Biochemist: The target is Cupin: MPTRARPDTPQALHLPRLAQGTPGEWVRLPGGNVQVVTLSGTLTGPATPGWLVCLTGEAVVDLPLNNFVRLRPGEGYHVTPEQPWTAFGTRDGTTLLLNAGESL

The starting nanobody is: EVQLVESGGGVVQPGGSLRLSCAASGFTFSDNTMYWYRQAAGIERELIASIDEDGDPNYADSVKGRFTISRDNSENTMYLQMNSLRAEDTGLYYCVKFPDSSDDGWYYIDRAHWGQGTLVTVSS

The predicted pose of the binder on its target:
Amino acid sequence: MPTRARPDTPQALHLPRLAQGTPGEWVRLPGGNVQVVTLSGTLTGPATPGWLVCLTGEAVVDLPLNNFVRLRPGEGYHVTPEQPWTAFGTRDGTTLLLNAGESL
Amino acid sequence: EVQLVESGGGVVQPGGSLRLSCAASGFTFSDNTMYWYRQAAGIERELIASIDEDGDPNYADSVKGRFTISRDNSENTMYLQMNSLRAEDTGLYYCVKFPDSSDDGWYYIDRAHWGQGTLVTVSS
């Protein structure tokens, strides 16, 4: 387990700020299966199953068969590789988190 | 009842311009983000532009710099100004309203309210 020895002070990451440095590109968080992205245009969803969660802004997630969901901050949708999806940010700075996991 | 009526489609030459309108009723227009989708024959629909309740727009890369979305809340109308039109812009253009939130806190699959569409043909 490639971890630095813990300092005496816990540290946290500001996930939207981390993602805004590379709009449209997923940023993988250390130590886990979590990645974040700030939307720039239309994002094609990866084939990774998991919970897609909106952290800031608002996104429209288009799904097969003319379905879609809107994700506002704190809202989530379980994505799967069997249902290809895209995400479009309707507010500047819209940031999504994907917590990769098994299919439900 | 939500009603969305698009207009302004037509036939244009490449490089031409069109202005689409969407007249809305049956909901509080000024409280809602509004959307333009398009669909060419044999292709899945594409969300191309949105405009939020404050009038801030967002665009798909395919139309950025050529299309301008706007709204007039006093007339309950959304617009799409389309410039520098290309053959690949040909299709049915729909205005869309996302449904209101449900009370139970779960949103498995949403259904949008769609207009009937207005046809844009860019002939070479």

Structural biologist: All the structures and changes in binding here are computed, not measured.

Biochemist: Numbering each chain sequentially, the first round is P99Y+Y107L, in the binder's CDR3. Pro99 grazes the target's Arg70, and Tyr107 its Val69, Arg72 and Glu75. What happens?

Structural biologist: The calculation strongly favors the pair, which becomes the running best. Tyr99 still only brushes Arg70, and Leu107 makes no lasting contact. However, binder Tyr108 now rests on Glu75, and binder Asp110 forms a salt bridge with Arg70. The gain may come from a repositioned loop, though neither change can be credited alone.

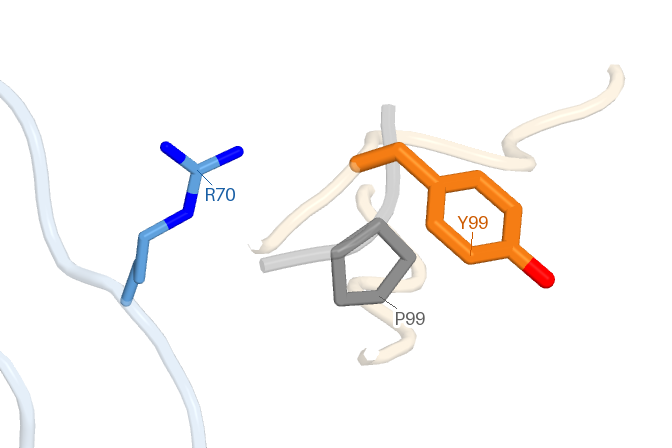
P99Y near target Arg70, with the old side chain gray, the new one orange and target residues blue. In every panel, a dashed line is a polar contact in that particular model; the description keeps to bonds found in a majority of the models.

Biochemist: What about N58D+Y99P? Asn58, in CDR2, lies against target Phe88 and Thr90 and hydrogen-bonds to the latter's backbone, while Tyr99 skims Arg70.

Structural biologist: This is predicted to be very damaging, and no reliable binding pose emerges. Aspartate may put an unwelcome charge beside Phe88, and restoring proline may undo the loop's rearrangement.

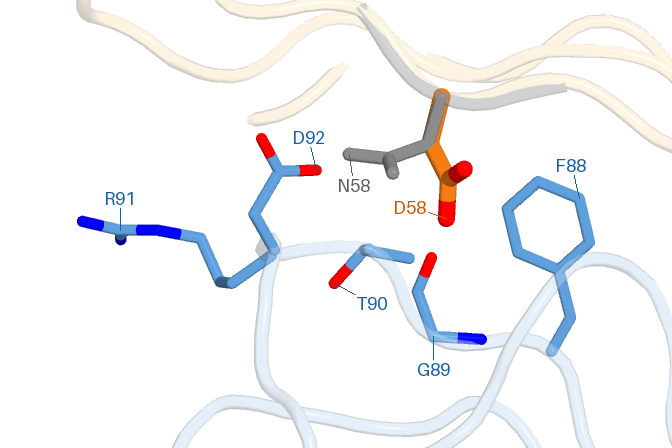
N58D beside target Phe88, Thr90 and Asp92.

Biochemist: D52Q+N58F replaces the same asparagine along with Asp52, which forms a salt bridge with target Arg91. How does it fare?

Structural biologist: By the model, it is far less likely to bind, and its placement is uncertain. Glutamine lacks the charge that complements Arg91, and phenylalanine cannot make asparagine's hydrogen bond. Either loss could matter.

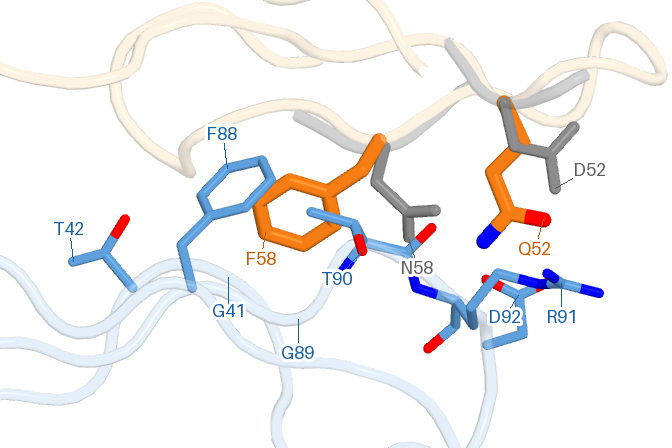
D52Q+N58F with target Phe88, Thr90 and Arg91.

Biochemist: And D110N? In the running best, Asp110 lies against target Phe68 and Arg70, with salt bridges to Arg70 and Arg72.

Structural biologist: It is predicted to destabilize the complex. Asn110 instead contacts and hydrogen-bonds to target Asn67 and Phe68. Elsewhere, binder Tyr35 gains a hydrogen bond to target Glu58, binder Ile109 meets Asn67, and Leu107 replaces Tyr108 against target Glu75. These gains apparently don't repay the lost salt bridges.

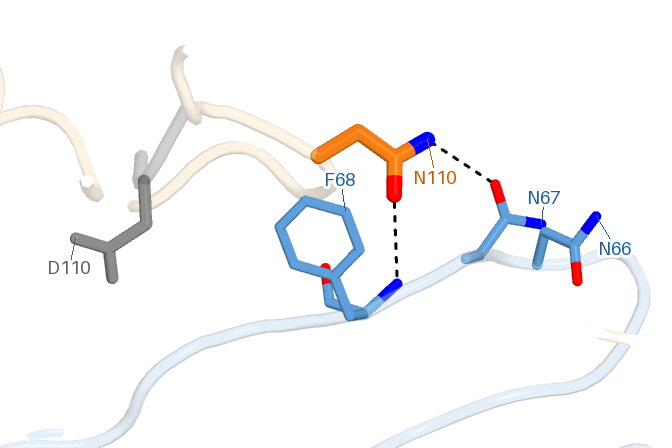
D110N near target Asn66, Asn67 and Phe68.

Biochemist: Next is Y35W, in CDR1, where the tyrosine rests on target Val60 and Thr90.

Structural biologist: The calculation heavily disfavors it and gives no dependable pose. Tryptophan's larger ring system may not fit the space over those residues.

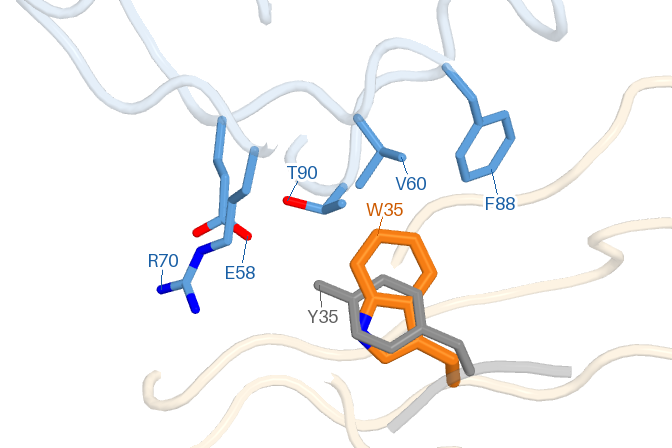
Y35W facing target Glu58, Val60 and Thr90.

Biochemist: What does Y35G do at that same contact with Val60 and Thr90?

Structural biologist: It is predicted to be severely damaging too, with no clear docking arrangement. Glycine removes the side chain altogether. Taken with tryptophan, this suggests that the site suits something close to tyrosine in size and shape.

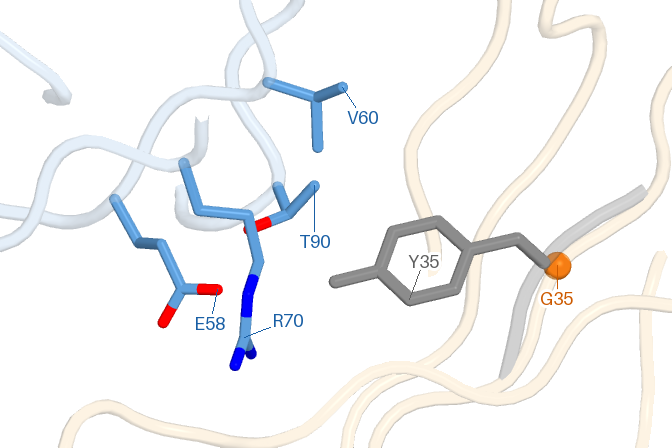
Y35G with target Glu58, Val60 and Thr90.

Biochemist: Then comes E53W+F98D. Glu53 in CDR2 just reaches target Arg91, while Phe98 in CDR3 sits against target Val60, Phe68 and Arg70.

Structural biologist: The pair is predicted to destabilize the complex greatly, leaving the new contacts unresolved. Aspartate would bring a charge onto a largely nonpolar patch, a plausible cost, although the bulky Trp53 could contribute.

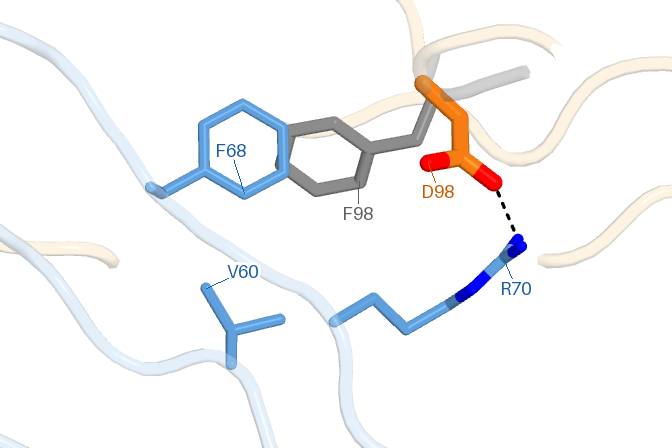
F98D beside target Val60, Phe68 and Arg70.

Biochemist: How about F98V alone, replacing the ring on that patch?

Structural biologist: Binding becomes much less likely, by the model, which finds no convincing pose. Being hydrophobic seems insufficient here: with nothing else changed, valine is probably too short to cover what phenylalanine does.

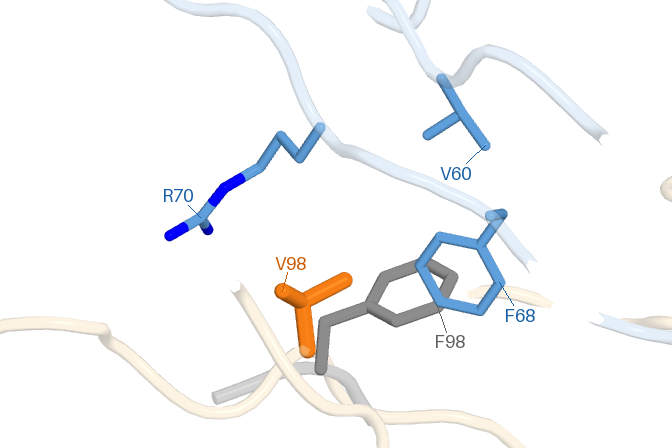
F98V against target Val60, Phe68 and Arg70.

Biochemist: The next round is Y108V, in CDR3, where the tyrosine leans on target Glu75.

Structural biologist: That change is predicted to be advantageous and joins the running best. Val108 leans on Glu75 too, so the contacts don't explain the gain. Perhaps a compact, branched side chain suits the loop's shape.

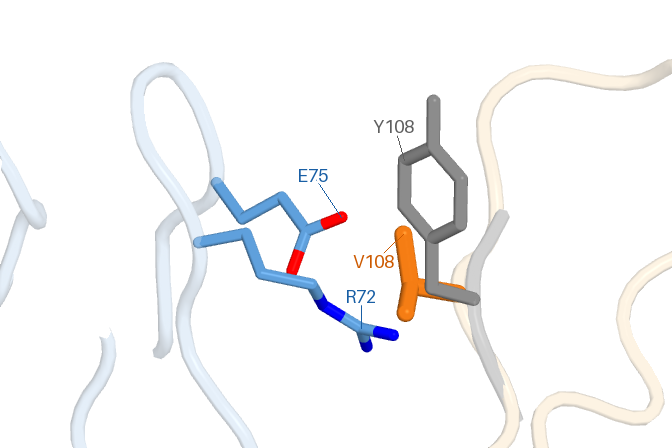
Y108V near target Arg72 and Glu75.

Biochemist: What of S50Y+E53D, in CDR2? Ser50 lies against target Phe88 and Thr90, and Glu53 now has a salt bridge to Arg91.

Structural biologist: It is strongly disfavored by the calculation, with no trustworthy pose. Tyrosine may crowd a snug site, while aspartate keeps the charge but might not reach Arg91 as well.

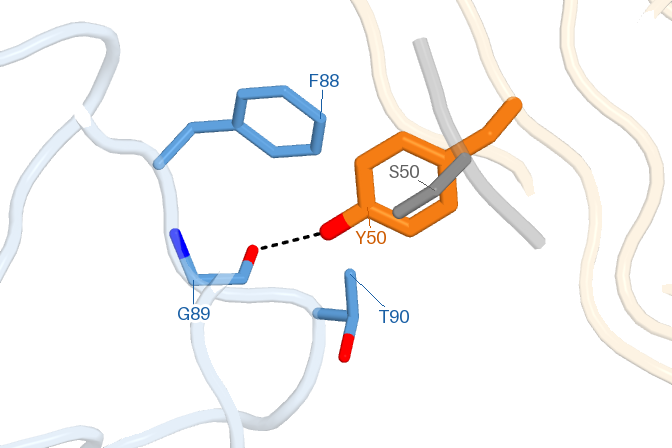
S50Y beside target Phe88, Gly89 and Thr90.

Biochemist: And S50G+F98L, which changes the serine on target Phe88 and Thr90 and the ring on Val60, Phe68 and Arg70?

Structural biologist: A large destabilization is predicted, and the binder can't be placed with confidence. Both replacements are smaller, so packing could loosen on both patches, but their effects can't be separated.

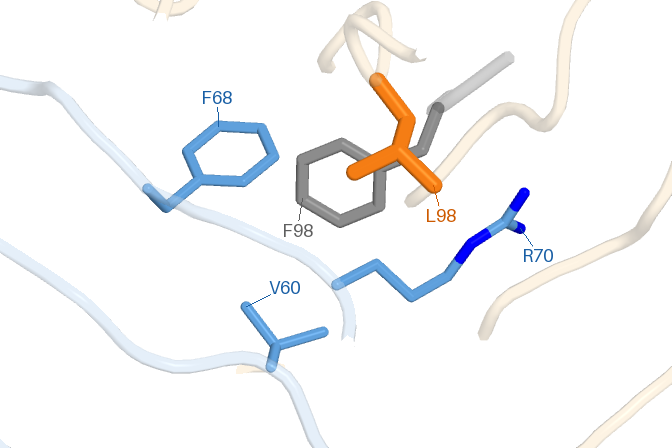
F98L with target Val60, Phe68 and Arg70.

Biochemist: F98P+A112F changes that ring together with binder Ala112, which also touches target Phe68. What is the result?

Structural biologist: The pair is predicted to be tolerated, about level with the running best, and isn't carried forward. Pro98 keeps only the Arg70 contact, while Phe112 sits against Phe68. The new ring may make up for the lost one, or proline may hold the loop in a useful shape; neither change appears alone.

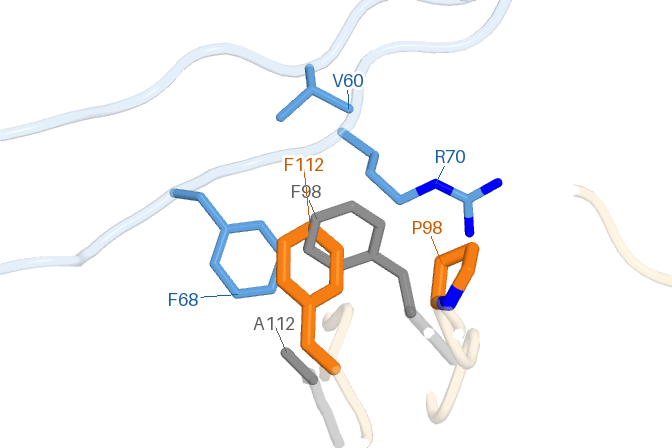
F98P+A112F around target Val60, Phe68 and Arg70.

Biochemist: Now Y99W+D110W. Tyr99 brushes target Arg70, and Asp110 contacts Phe68 while pairing with Arg70 and Arg72.

Structural biologist: The calculation disfavors it. Trp99 has no persistent contact, and Trp110 lies across Phe68, Arg70 and Arg72 without salt bridges. Binder Asn58 also loses touch with target Thr90. The missing negative charge is a likely cost.

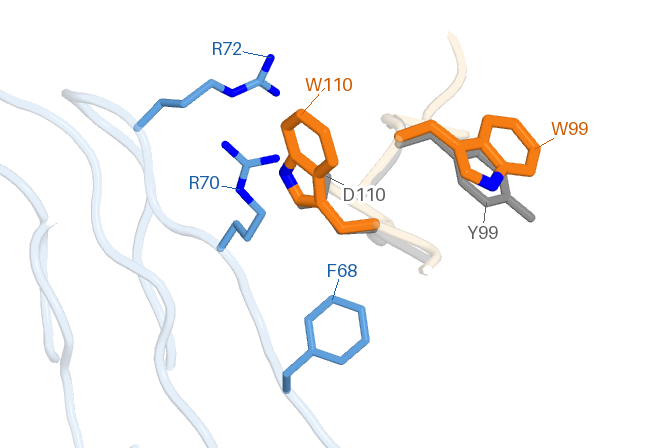
Y99W+D110W near target Phe68, Arg70 and Arg72.

Biochemist: What about D110W by itself, replacing the aspartate at those two arginines?

Structural biologist: This too is less likely to bind, by the model. Tryptophan again covers Phe68 and both arginines. As with asparagine, a neutral residue's contacts seem a poorer match than aspartate's charge.

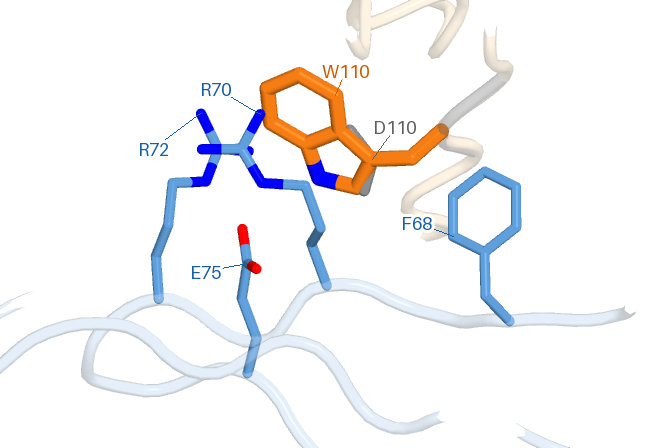
D110W against target Phe68, Arg70 and Arg72.

Biochemist: Next is T33N+F98R. Thr33 in CDR1 hydrogen-bonds to target Arg91, and Phe98 covers Val60, Phe68 and Arg70.

Structural biologist: Together they are predicted to be highly damaging, and no pose is well supported. Arg98 could be repelled by target Arg70, and Asn33 might miss threonine's hydrogen bond.

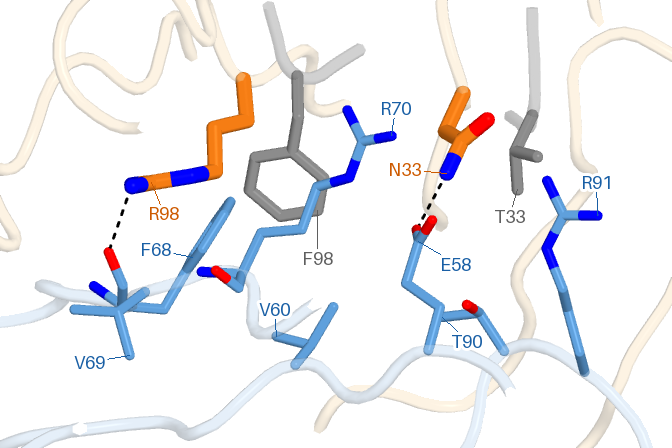
T33N+F98R with target Val60, Phe68, Arg70 and Arg91.

Biochemist: How does Y99P+D110N fare, given Tyr99's light touch on target Arg70 and Asp110's salt bridges to Arg70 and Arg72?

Structural biologist: The calculation disfavors it by a wide margin. Pro99's backbone hydrogen-bonds to Arg70, while Asn110 meets target Phe68 and Val69 and bonds to Arg70's backbone. Binder Tyr35 gains a hydrogen bond to target Glu58, but position 110's salt bridges are gone. D110N alone costs less, albeit before Y108V, which hints that Tyr99 supports the loop despite its slight contact.

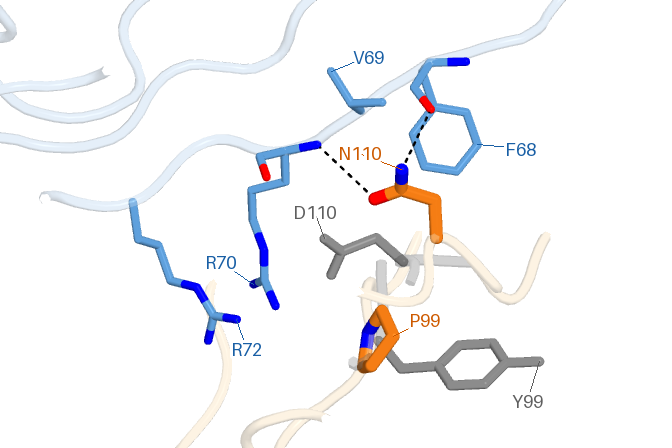
Y99P+D110N beside target Phe68, Val69, Arg70 and Arg72.

Biochemist: And S50N+F98N, where the serine meets target Phe88 and Thr90, and the phenylalanine meets Val60, Phe68 and Arg70?

Structural biologist: By the model, this variant is far less likely to bind, and its contacts can't be assigned. A polar amide probably substitutes poorly for the ring, and may also be too large at position 50.

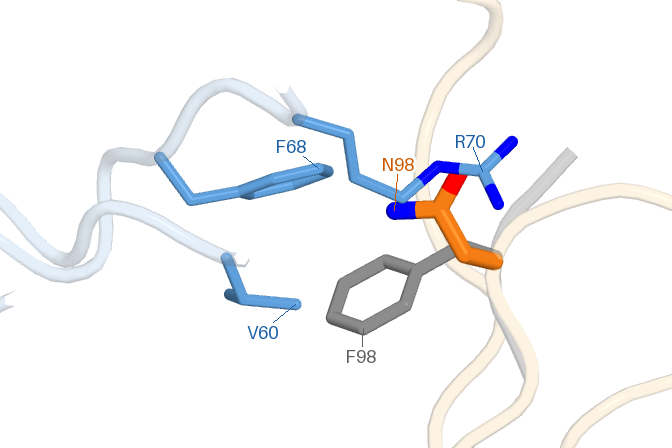
F98N facing target Val60, Phe68 and Arg70.

Biochemist: What does S50R do alone, at that contact with Phe88 and Thr90?

Structural biologist: It is predicted to destabilize the complex severely, with no settled pose. A long, charged side chain probably lacks room there, and nearby target Arg91 may repel it.

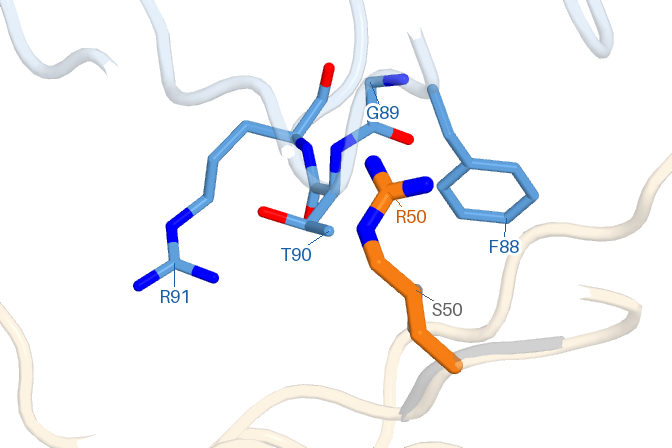
S50R near target Phe88, Thr90 and Arg91.

Biochemist: Which design is best overall?

Structural biologist: The one carrying P99Y+Y107L+Y108V, which the calculation strongly favors over the start: EVQLVESGGGVVQPGGSLRLSCAASGFTFSDNTMYWYRQAAGIERELIASIDEDGDPNYADSVKGRFTISRDNSENTMYLQMNSLRAEDTGLYYCVKFYDSSDDGWLVIDRAHWGQGTLVTVSS

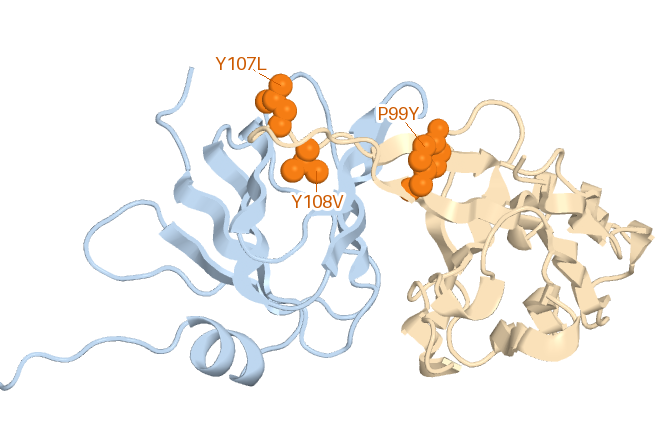
The final complex, with the target pale blue, the binder pale orange and the side chains changed by P99Y+Y107L+Y108V as orange spheres.

Biochemist: So what does this target want from a binder?

Structural biologist: The predictions favor close packing on its exposed strands, with acidic partners for its arginines. Binder Tyr35 covers target Val60 and Thr90, and binder Phe98 covers Val60, Phe68 and Arg70, with Ala112 also on Phe68. The binder's compact Ser50 and Asn58 fit against target Phe88 and Thr90. Binder Asp110 pairs with target Arg70 and Arg72, while Asp52 and Glu53 pair with target Arg91, to which Thr33 hydrogen-bonds.

The framework contributes too, though no round varies it: Tyr37 hydrogen-bonds to target Asp62, Glu44 and Arg45 bond to the backbones of target Leu65 and Asn66, and Leu47 rests on Val60 and Phe88.

The predicted gains come at the edge of the interface in CDR3, from Tyr99 and Leu107 together and from Val108. The predictions argue against neutralizing Asp110, greatly resizing Tyr35, or putting a large side chain at position 50. They also favor keeping Phe98, whose loss is tolerated only when proline comes with a new aromatic ring at position 112.